# Refining a nanobody against a Flavobacteriaceae 5'-nucleotidase domain protein

The starting design was a 121-residue nanobody directed at a 5'-nucleotidase C-terminal domain-containing protein from Flavobacteriaceae. All structures and outcomes here were computed, and none was tested experimentally.

Target sequence: MTKIKRNLSLNIKQFVLSVTLSVFLFSCSEKPWHLQQVEGEFVAIDSTLTAIDSLEGFVEPYRNRINTVLDSSLAMAPRSLLLDDDPLNTSLGNYMADMFYRRAQPIFKSRTGKNIDMVLLNHGGIRSIVSEGRVSRRTAYQLMPFENQMVVAELDGTAMRELLTYLSEDVRAHPIANAQIVFDKNKKPLSFIVNGTPLEDNRTYYVGTSDYLLSGGDRMDFFKKALSVTELDYLLRNAIIDDFMAHDSIVSAVDDRIIKK

Starting nanobody: QVQLQESGGGLEQPGGSLRLSCATSGVNVKFTEVGWYRQAPGKQRELVATFLGSDITVYADFVEGRFTISRDNAKNTVYLQMNGLRPEDTAVYYCHAATVRQGSDRARHYWGQGTQVTVSS

In silico complex, binder last:
């Protein structure tokens, strides 16, 4: 009853329209230039809504204070990181998976004494690109508007083979780290190297991923077969922000982690 | 399922103090945007204080340093310490949380039932 009587949606709609226009005007007044026109503008705008943006029913002065914090430069991207610069692996996907490894591995090692063997994320979990220039907390919110946590799943060789089959059959370039896959011309697997050694069917592997994928998101059902799960109590978005703060430059590229002969 | 339950409201004198609590379930207050709004009779609901992610707090200008938002991650509870109360702080105070999870199209907003704060003149 109280929620119905105090429905904020009407006020939010009015304030969201006003605040959104103001933000765009302030952002655009700095430089009269295009930006790299990326295919995801519609999705990026809609998918980058933060809780603050969705609650922009307040148009009061604290919006400026929030924008100052969100827009403060944390690092520089000397080149744009993209989601479509290669069909098998992308500069942004590679950054996200490598960042995951850098941030998660020390925590996992400290808690379990074990190492993460590889990382797998989903392409659709990345909601924007990183434009050349400064990166900020807003950049991280645009990349990962979700409150998904980092987890590590222990998979046996059968589940690892299912993971490989999934990647061979799906057309999207899902981010991976600390692994290399070579496909033939028909996209059949020729090799799968995990943490520096060929996959062994008779051992288990620790695969870093998101809680969304762990539950079978994006049809990655092999994660539901995990023998054990370690929750890292660490959001992917916070890990991005921490990684920005830890580096002067944010650098990544397409490489040979997934190739087709 | 997300649930938010406020407590700690009541009647107080000007200059007095109250501590509001919001017990939560279905969210993790360590990471979630969660905070306090208020609504006085005949006025629009307005932000008082909120956590934005894990490392930012936001206060409305009218707070003027009198209120402090805090959280106890082990109890999954968010607090609003209200000092220097004034008659114009009289309102229903609501706990609010917002989440965006992959697999969902939009941010989800959750509200508690509210707790009345009354500051006599």
């Amino acid at each position: 009853m109280t929620k119905i009587k105090r429905n904020l949606s009407l006020n939010i709609k009015q304030f969201v329209l006003s605040v959104t226009l103001s933000v765009f005007l302030f952002s655009c007044s700095e430089k009269p230039w295009h930006l790299q026109q990326v295919e995801g503008e519609f999705v990026a705008i809609d998918s980058t809504l933060t809780a603050i943006d969705s609650l922009e029913g307040f148009v009061e002065p604290y919006r400026n204070r929030i924008n100052t914090v969100l827009d403060s430069s944390l690092a520089m991207a000397p080149r744009s990181l993209l989601l479509d610069d290669d069909p098998l692996n992308t500069s942004l996907g590679n950054y996200m998976a490598d960042m995951f490894y850098r941030r998660a591995q020390p925590i996992f090692k400290s808690r379990t004494g074990k190492n993460i063997d590889m990382v797998l994320l989903n392409h659709g979990g990345i909601r924007s690109i990183v434009s050349e220039g400064r990166v900020s907390r807003r950049t991280a919110y645009q990349l990962m508007p979700f409150e998904n946590q980092m987890v590590v799943a222990e998979l046996d060789g059968t589940a690892m083979r299912e993971l490989l089959t999934y990647l061979s059959e799906d057309v999207r370039a899902h981010p991976i780290a600390n692994a290399q896959i070579v496909f033939d011309k028909n996209k059949k697997p020729l090799s799968f190297i995990v943490n520096g050694t060929p996959l062994e069917d008779n051992r288990t592997y620790y695969v870093g991923t998101s809680d969304y994928l762990l539950s079978g998101g994006d049809r990655m059902d092999f994660f539901k077969k995990a023998l054990s799960v370690t929750e890292l109590d660490y959001l992917l978005r916070n890990a991005i922000i921490d990684d920005f703060m830890a580096h002067d430059s944010i650098v990544s590229a397409v490489d040979d982690r997934i190739i087709k002969k | 399922q997300v649930q938010l339950q406020e407590s700690g409201g009541g009647l107080e004198q000007p200059g007095g103090s109250l501590r509001l609590s919001c017990a939560t379930s279905g969210v993790n207050v360590k990471f979630t945007e969660v905070g306090w709004y208020r609504q006085a009779p005949g006025k629009q609901r307005e932000l008082v204080a909120t956590f934005l992610g894990s490392d930012i707090t936001v206060y409305a200008d009218f707070v003027e340093g009198r209120f402090t938002i805090s959280r106890d991650n082990a109890k999954n509870t968010v607090y609003l310490q209200m000092n220097g109360l004034r008659p114009e702080d009289t309102a229903v105070y609501y706990c609010h949380a917002a989440t965006v999870r992959q697999g969902s199209d939009r941010a989800r907003h959750y509200w508690g039932q509210g707790t009345q704060v009354t500051v006599s003149s």

Residues are numbered sequentially along each chain, not by an antibody scheme. The nanobody's CDR1 lay against target residues Asp233 to Leu235, CDR2 and nearby framework met the helical surface that includes Arg65 and Val69, and CDR3 ran along the loop from Pro145 to Asn148. Each design was compared with its parent, the best design up to that point.

## Design 1: K30R

Lys30 in CDR1 formed a salt bridge with the target's Asp233. With arginine there, predicted binding was essentially unchanged, and the parent was kept. Arg30 found no steady partner, while the nanobody shifted and picked up packing against target Leu70 and Phe42. Either the salt bridge mattered little or these contacts made up for it.

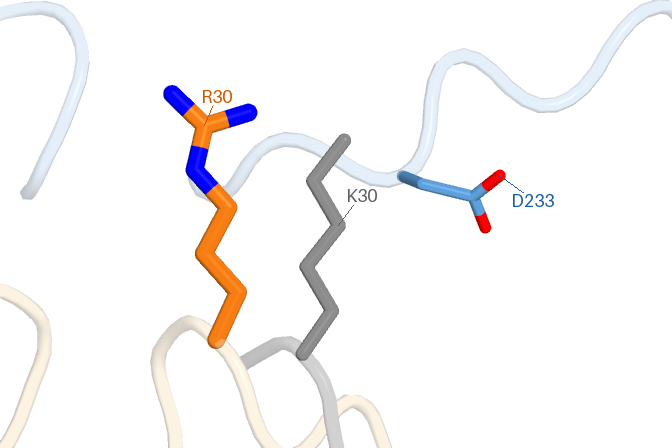
K30R near target Asp233, with the old side chain gray, the new one orange and target residues blue. Throughout, dashed lines are the polar contacts of just the one model drawn; a bond that most other predictions lack is treated as absent in the text.

## Design 2: V100H+Q102G+G103D

In CDR3, Val100 packed against target Pro145 and Phe146 and shared a backbone hydrogen bond with Glu147. Gln102 lay against target Phe146 and Tyr212 and hydrogen-bonded to Asn148, while Gly103 grazed Tyr212.

The combination underperformed in silico and was dropped. It could not be placed reliably on the target. Losing two well-packed side chains was a plausible cause, though no single replacement could be blamed.

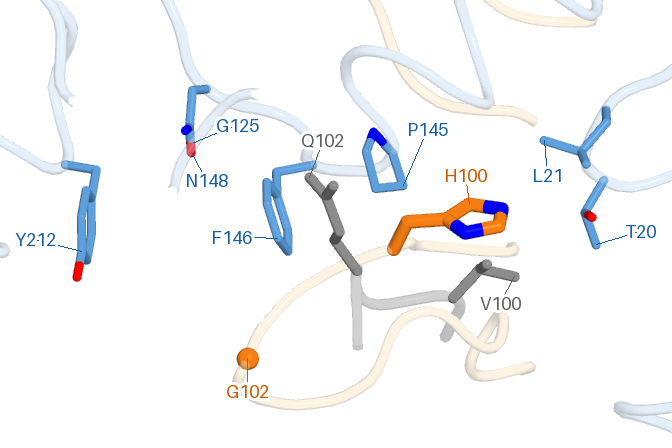
V100H and Q102G with target Pro145, Phe146, Asn148 and Tyr212.

## Design 3: Y59F

Tyr59 in CDR2 made a backbone hydrogen bond to target Arg65. Removing its hydroxyl left predicted affinity about level, so the parent stayed. The nanobody moved, and Phe59 held no lasting contact, suggesting that this bond was dispensable.

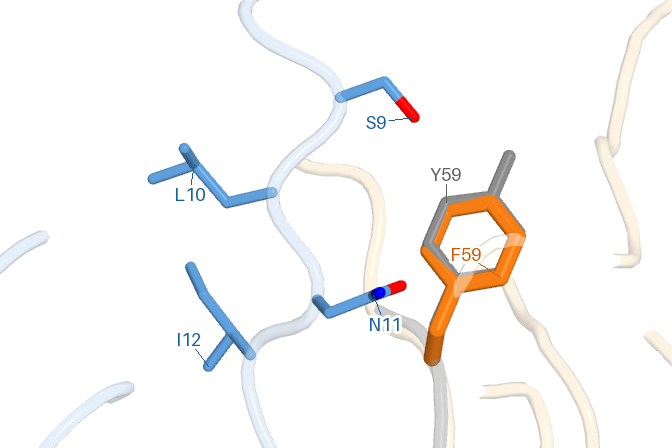
Y59F with target Ser9, Leu10, Asn11 and Ile12.

## Design 4: F31N+T32N+H96F

Phe31 in CDR1 packed against target Gln149, Asp233, Tyr234 and Leu235. Its neighbor Thr32 only brushed target Glu147, as His96 in CDR3 did Leu55.

Predicted binding was weaker, and the replacements were discarded. No dependable binding mode emerged. A small, polar asparagine would cover the Tyr234 and Leu235 patch poorly, but the other two replacements may also have contributed.

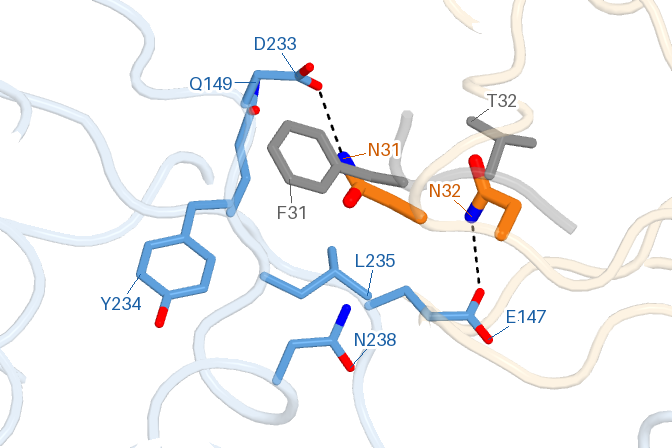
F31N and T32N with target Glu147, Gln149, Asp233, Tyr234 and Leu235.

## Design 5: Q102E

Gln102 rested on target Phe146 and Tyr212, with a hydrogen bond to Asn148. Glutamate, nearly the same shape but negatively charged, was predicted to boost binding greatly, and this design became the parent.

In an adjusted pose, Glu102 kept those contacts and added a hydrogen bond to target Asn122. Its carboxylate could accept bonds from both asparagines, which probably outweighed any repulsion from the target's nearby Asp218.

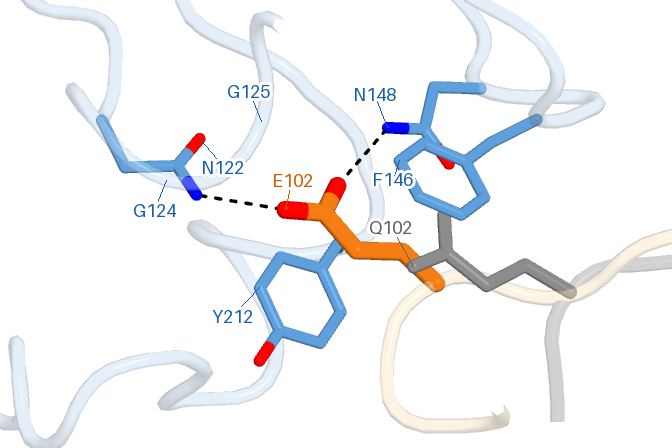
Q102E with target Asn122, Phe146, Asn148 and Tyr212.

## Design 6: E33L

In the new parent, Glu33 of CDR1 made only glancing contact with target Glu147. The calculation rated leucine about equally, and it was not adopted. Leu33 packed against target Leu55, and as the pose changed, the nanobody's His109 gained a hydrogen bond to target Ser54 while Lys30 lost one to the Asp233 backbone. Gains and losses apparently canceled.

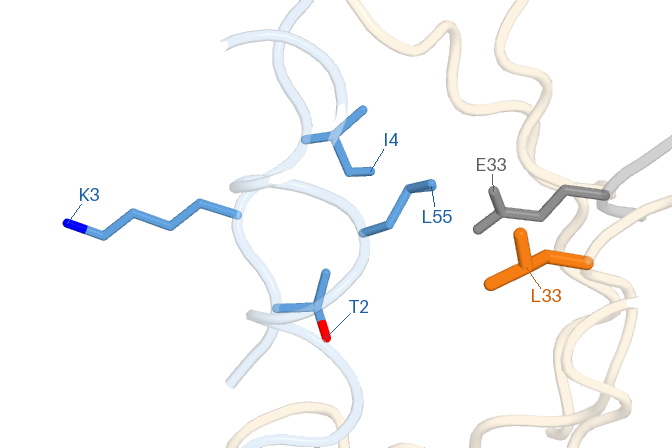
E33L with target Leu55 and residues Thr2 to Ile4.

## Design 7: N28R+T32L+V58I

Asn28 and Thr32 in CDR1 lightly touched target Gln149 and Glu147, respectively, and Val58 in CDR2 packed against Ile66. Predicted affinity held steady, leaving the parent in place.

Arg28 formed a salt bridge with target Asp233, Leu32 had no stable contact, and Ile58 still met Ile66. The repositioned nanobody also paired its Asp105 with target Arg127. These salt bridges brought no net benefit, perhaps because charged groups give up favorable contacts with water when they pair.

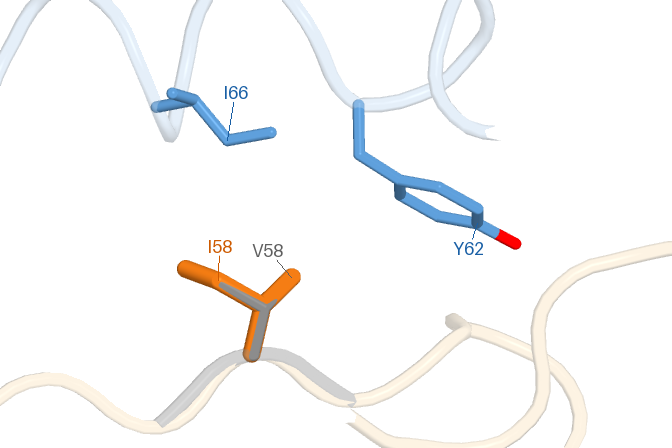
V58I with target Tyr62 and Ile66.

## Design 8: E102F

Glu102 bridged target Asn122 and Asn148 while lying against Phe146 and Tyr212. Phenylalanine was strongly disfavored by the calculation and was rejected. The complex had no well-defined arrangement. Despite the aromatic neighbors, a bulky ring unable to hydrogen-bond to the asparagines seemed a poor fit.

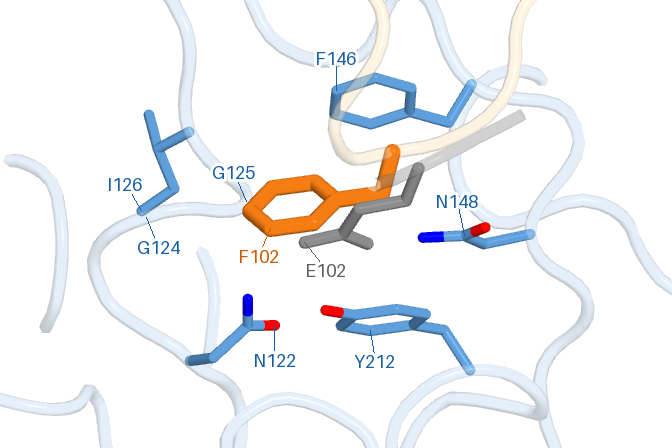
E102F with target Asn122, Phe146, Asn148 and Tyr212.

## Design 9: E102S

Serine next replaced Glu102 between the target's two asparagines. Predicted affinity fell sharply, and glutamate was retained. The nanobody's position was again uncertain. Serine can form hydrogen bonds, but it was probably too short to reach these partners or pack against the aromatic rings.

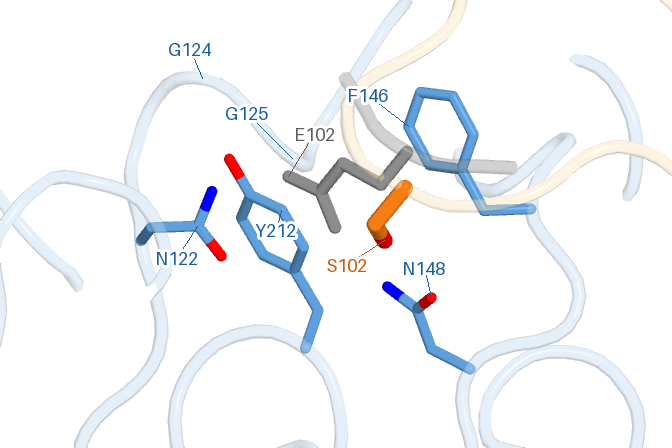
E102S with target Asn122, Phe146, Asn148 and Tyr212.

## Design 10: F31Y

Phe31 covered target Gln149, Asp233, Tyr234 and Leu235. Adding a hydroxyl made little difference to predicted binding, and the parent remained.

In a shifted pose, Tyr31 packed against target residues 233 to 235 and Asn238, and hydrogen-bonded to the Asp233 backbone. The nanobody's Asn28 also gained a bond to Asp233, but Lys30 lost its backbone bond and packing there. The patch appeared to accept either ring, with CDR1 merely exchanging contacts.

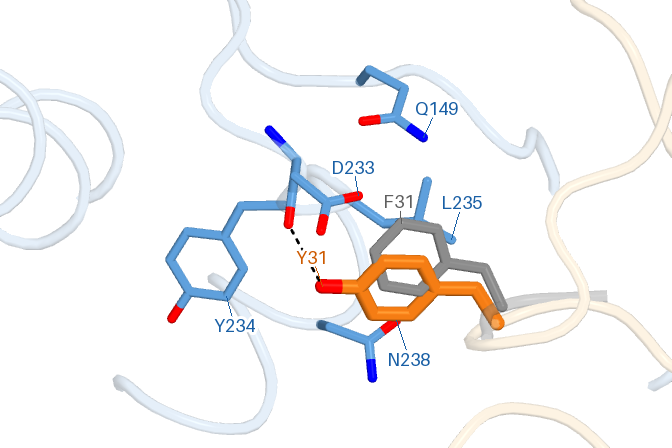
F31Y with target Gln149, Asp233, Tyr234, Leu235 and Asn238.

## Design 11: E102D

Glu102 reached target Asn122 and Asn148 with its carboxylate, a group that aspartate carries on a chain one methylene shorter. This design underperformed badly in silico and was set aside. No reliable pose was found. Charge alone was evidently insufficient, and the carboxylate probably needed glutamate's full reach.

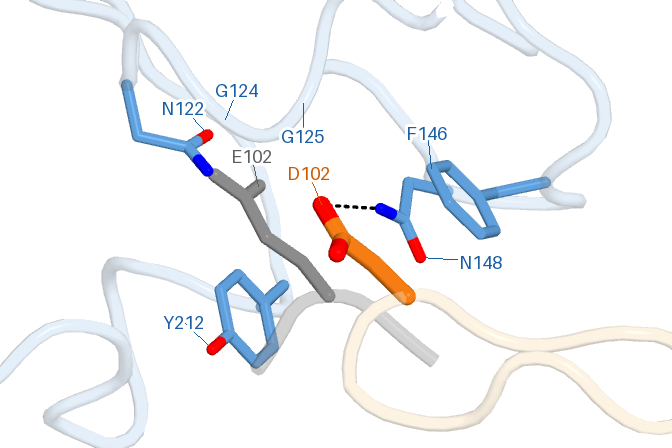
E102D with target Asn122, Phe146, Asn148 and Tyr212.

## Design 12: N28S+T99N+E102Q

Asn28 in CDR1 grazed target Gln149, Thr99 in CDR3 grazed Glu147, and Glu102 bonded to Asn122 and Asn148. Predicted binding was much weaker, so none of the replacements was kept.

The nanobody could not be positioned with confidence. Restoring glutamine reversed the gain isolated in design 5 and likely explained much of the loss, although the other two were never tested alone.

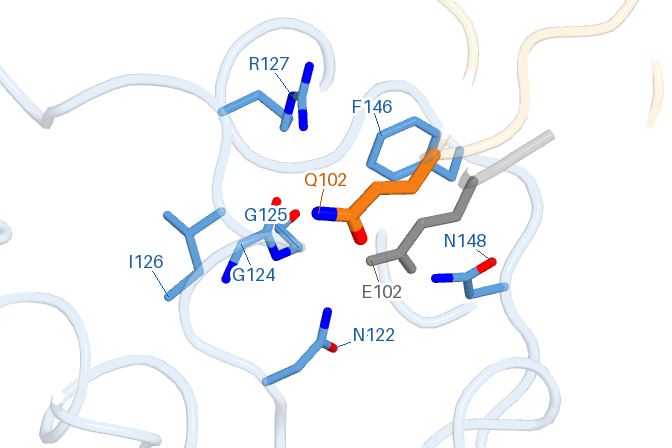
E102Q with target Asn122, Arg127, Phe146 and Asn148.

## Design 13: H96K

His96, at the base of CDR3, had no persistent target contact in the parent. Lysine was predicted to diminish binding and was not carried forward. Lys96 likewise had no steady partner, although the pose moved and the nanobody's Leu52 met target Leu55. The contacts did not explain the decline.

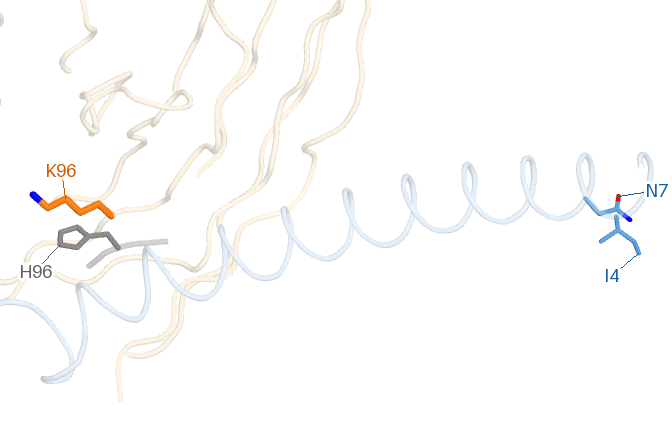
H96K with target Ile4 and Asn7.

## Design 14: L52I+V58L+V100L

Leu52 and Val58 in CDR2 both packed against target Ile66. Val100 in CDR3 lay on target Pro145 and Phe146, its backbone bonded to that of Glu147. Predicted affinity rose, and this design became the parent.

The nanobody's Ile52 and Leu100 preserved their predecessors' contacts, while Leu58 reached target Tyr62 as well as Ile66. A shift in pose also brought framework Arg45 against target Phe58. The new side chains probably fitted these nonpolar surfaces more fully, but their individual contributions could not be separated.

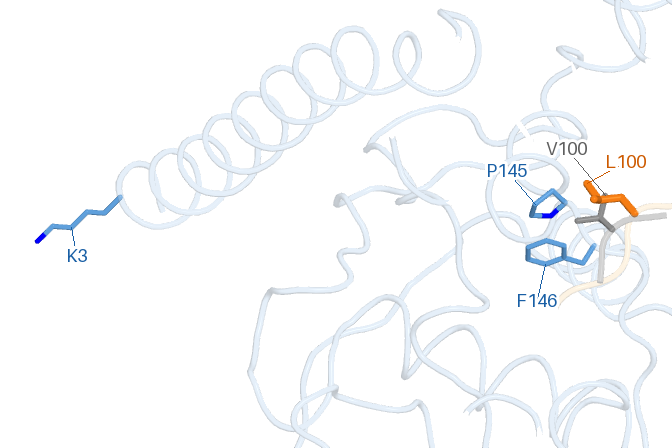
V100L with target Pro145, Phe146 and Lys3.

## Design 15: A98V

Ala98 in CDR3 scarcely reached target Glu147. Valine outperformed it in silico and was kept.

Val98 packed against target Ala51 and Leu55, suggesting that its extra methyl groups filled space along this helix. As the pose adjusted, the nanobody's Glu33 packed against Leu55 and hydrogen-bonded to target Tyr141, though it also approached the like-charged Glu147. Arg45 lost its contact with target Phe58.

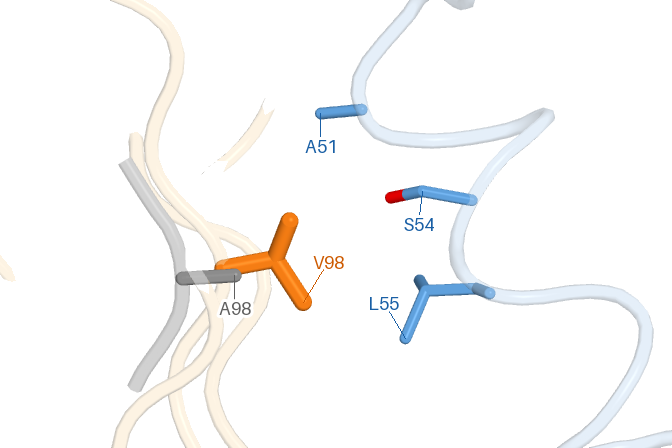
A98V with target Ala51, Ser54 and Leu55.

## What the predictions favor for this target

Design 15, carrying L52I+V58L+A98V+V100L+Q102E, was the best overall. Its interface was modelled with confidence, and its predicted binding was far stronger than that of the starting nanobody.

Final nanobody: QVQLQESGGGLEQPGGSLRLSCATSGVNVKFTEVGWYRQAPGKQRELVATFIGSDITLYADFVEGRFTISRDNAKNTVYLQMNGLRPEDTAVYYCHAVTLREGSDRARHYWGQGTQVTVSS

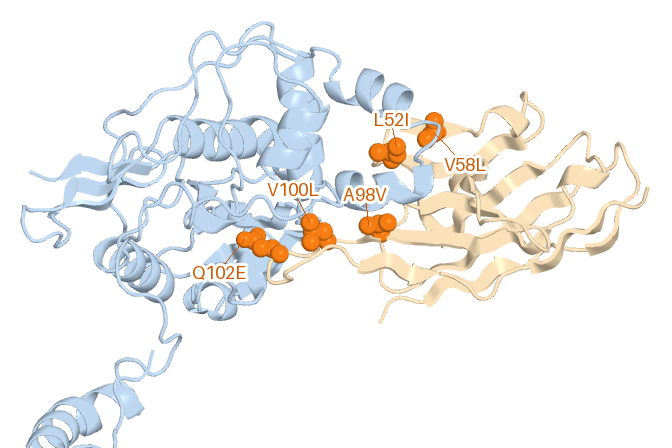
The final complex, with the target pale blue, the nanobody pale orange and the side chains that differ from the start as orange spheres.

The clearest predicted preference was for glutamate at nanobody position 102, long enough to lie against target Phe146 and Tyr212 and accept hydrogen bonds from Asn122 and Asn148. Shorter, aromatic and neutral alternatives were all disfavored.

Elsewhere, the predictions favored branched nonpolar side chains. Valine at 98 suited target Ala51 and Leu55. Isoleucine at 52 and leucine at 58, facing the target surface around Ile66, were favored as a set with leucine at 100, facing Pro145 and Phe146. Either phenylalanine or tyrosine served at 31, against target Tyr234 and Leu235. Framework Tyr37, Leu47 and Trp111 added packing on target Phe58 and Tyr62, and the nanobody's Asp55 and Asp61 paired with target Arg137 and Arg65, though none of these five was varied.

Extra polar contacts around target Asp233 offered no net predicted gain. The calculations argued against lysine at 96, against combinations that stripped the nonpolar side chains from 31 or 100, and above all against giving up Glu102.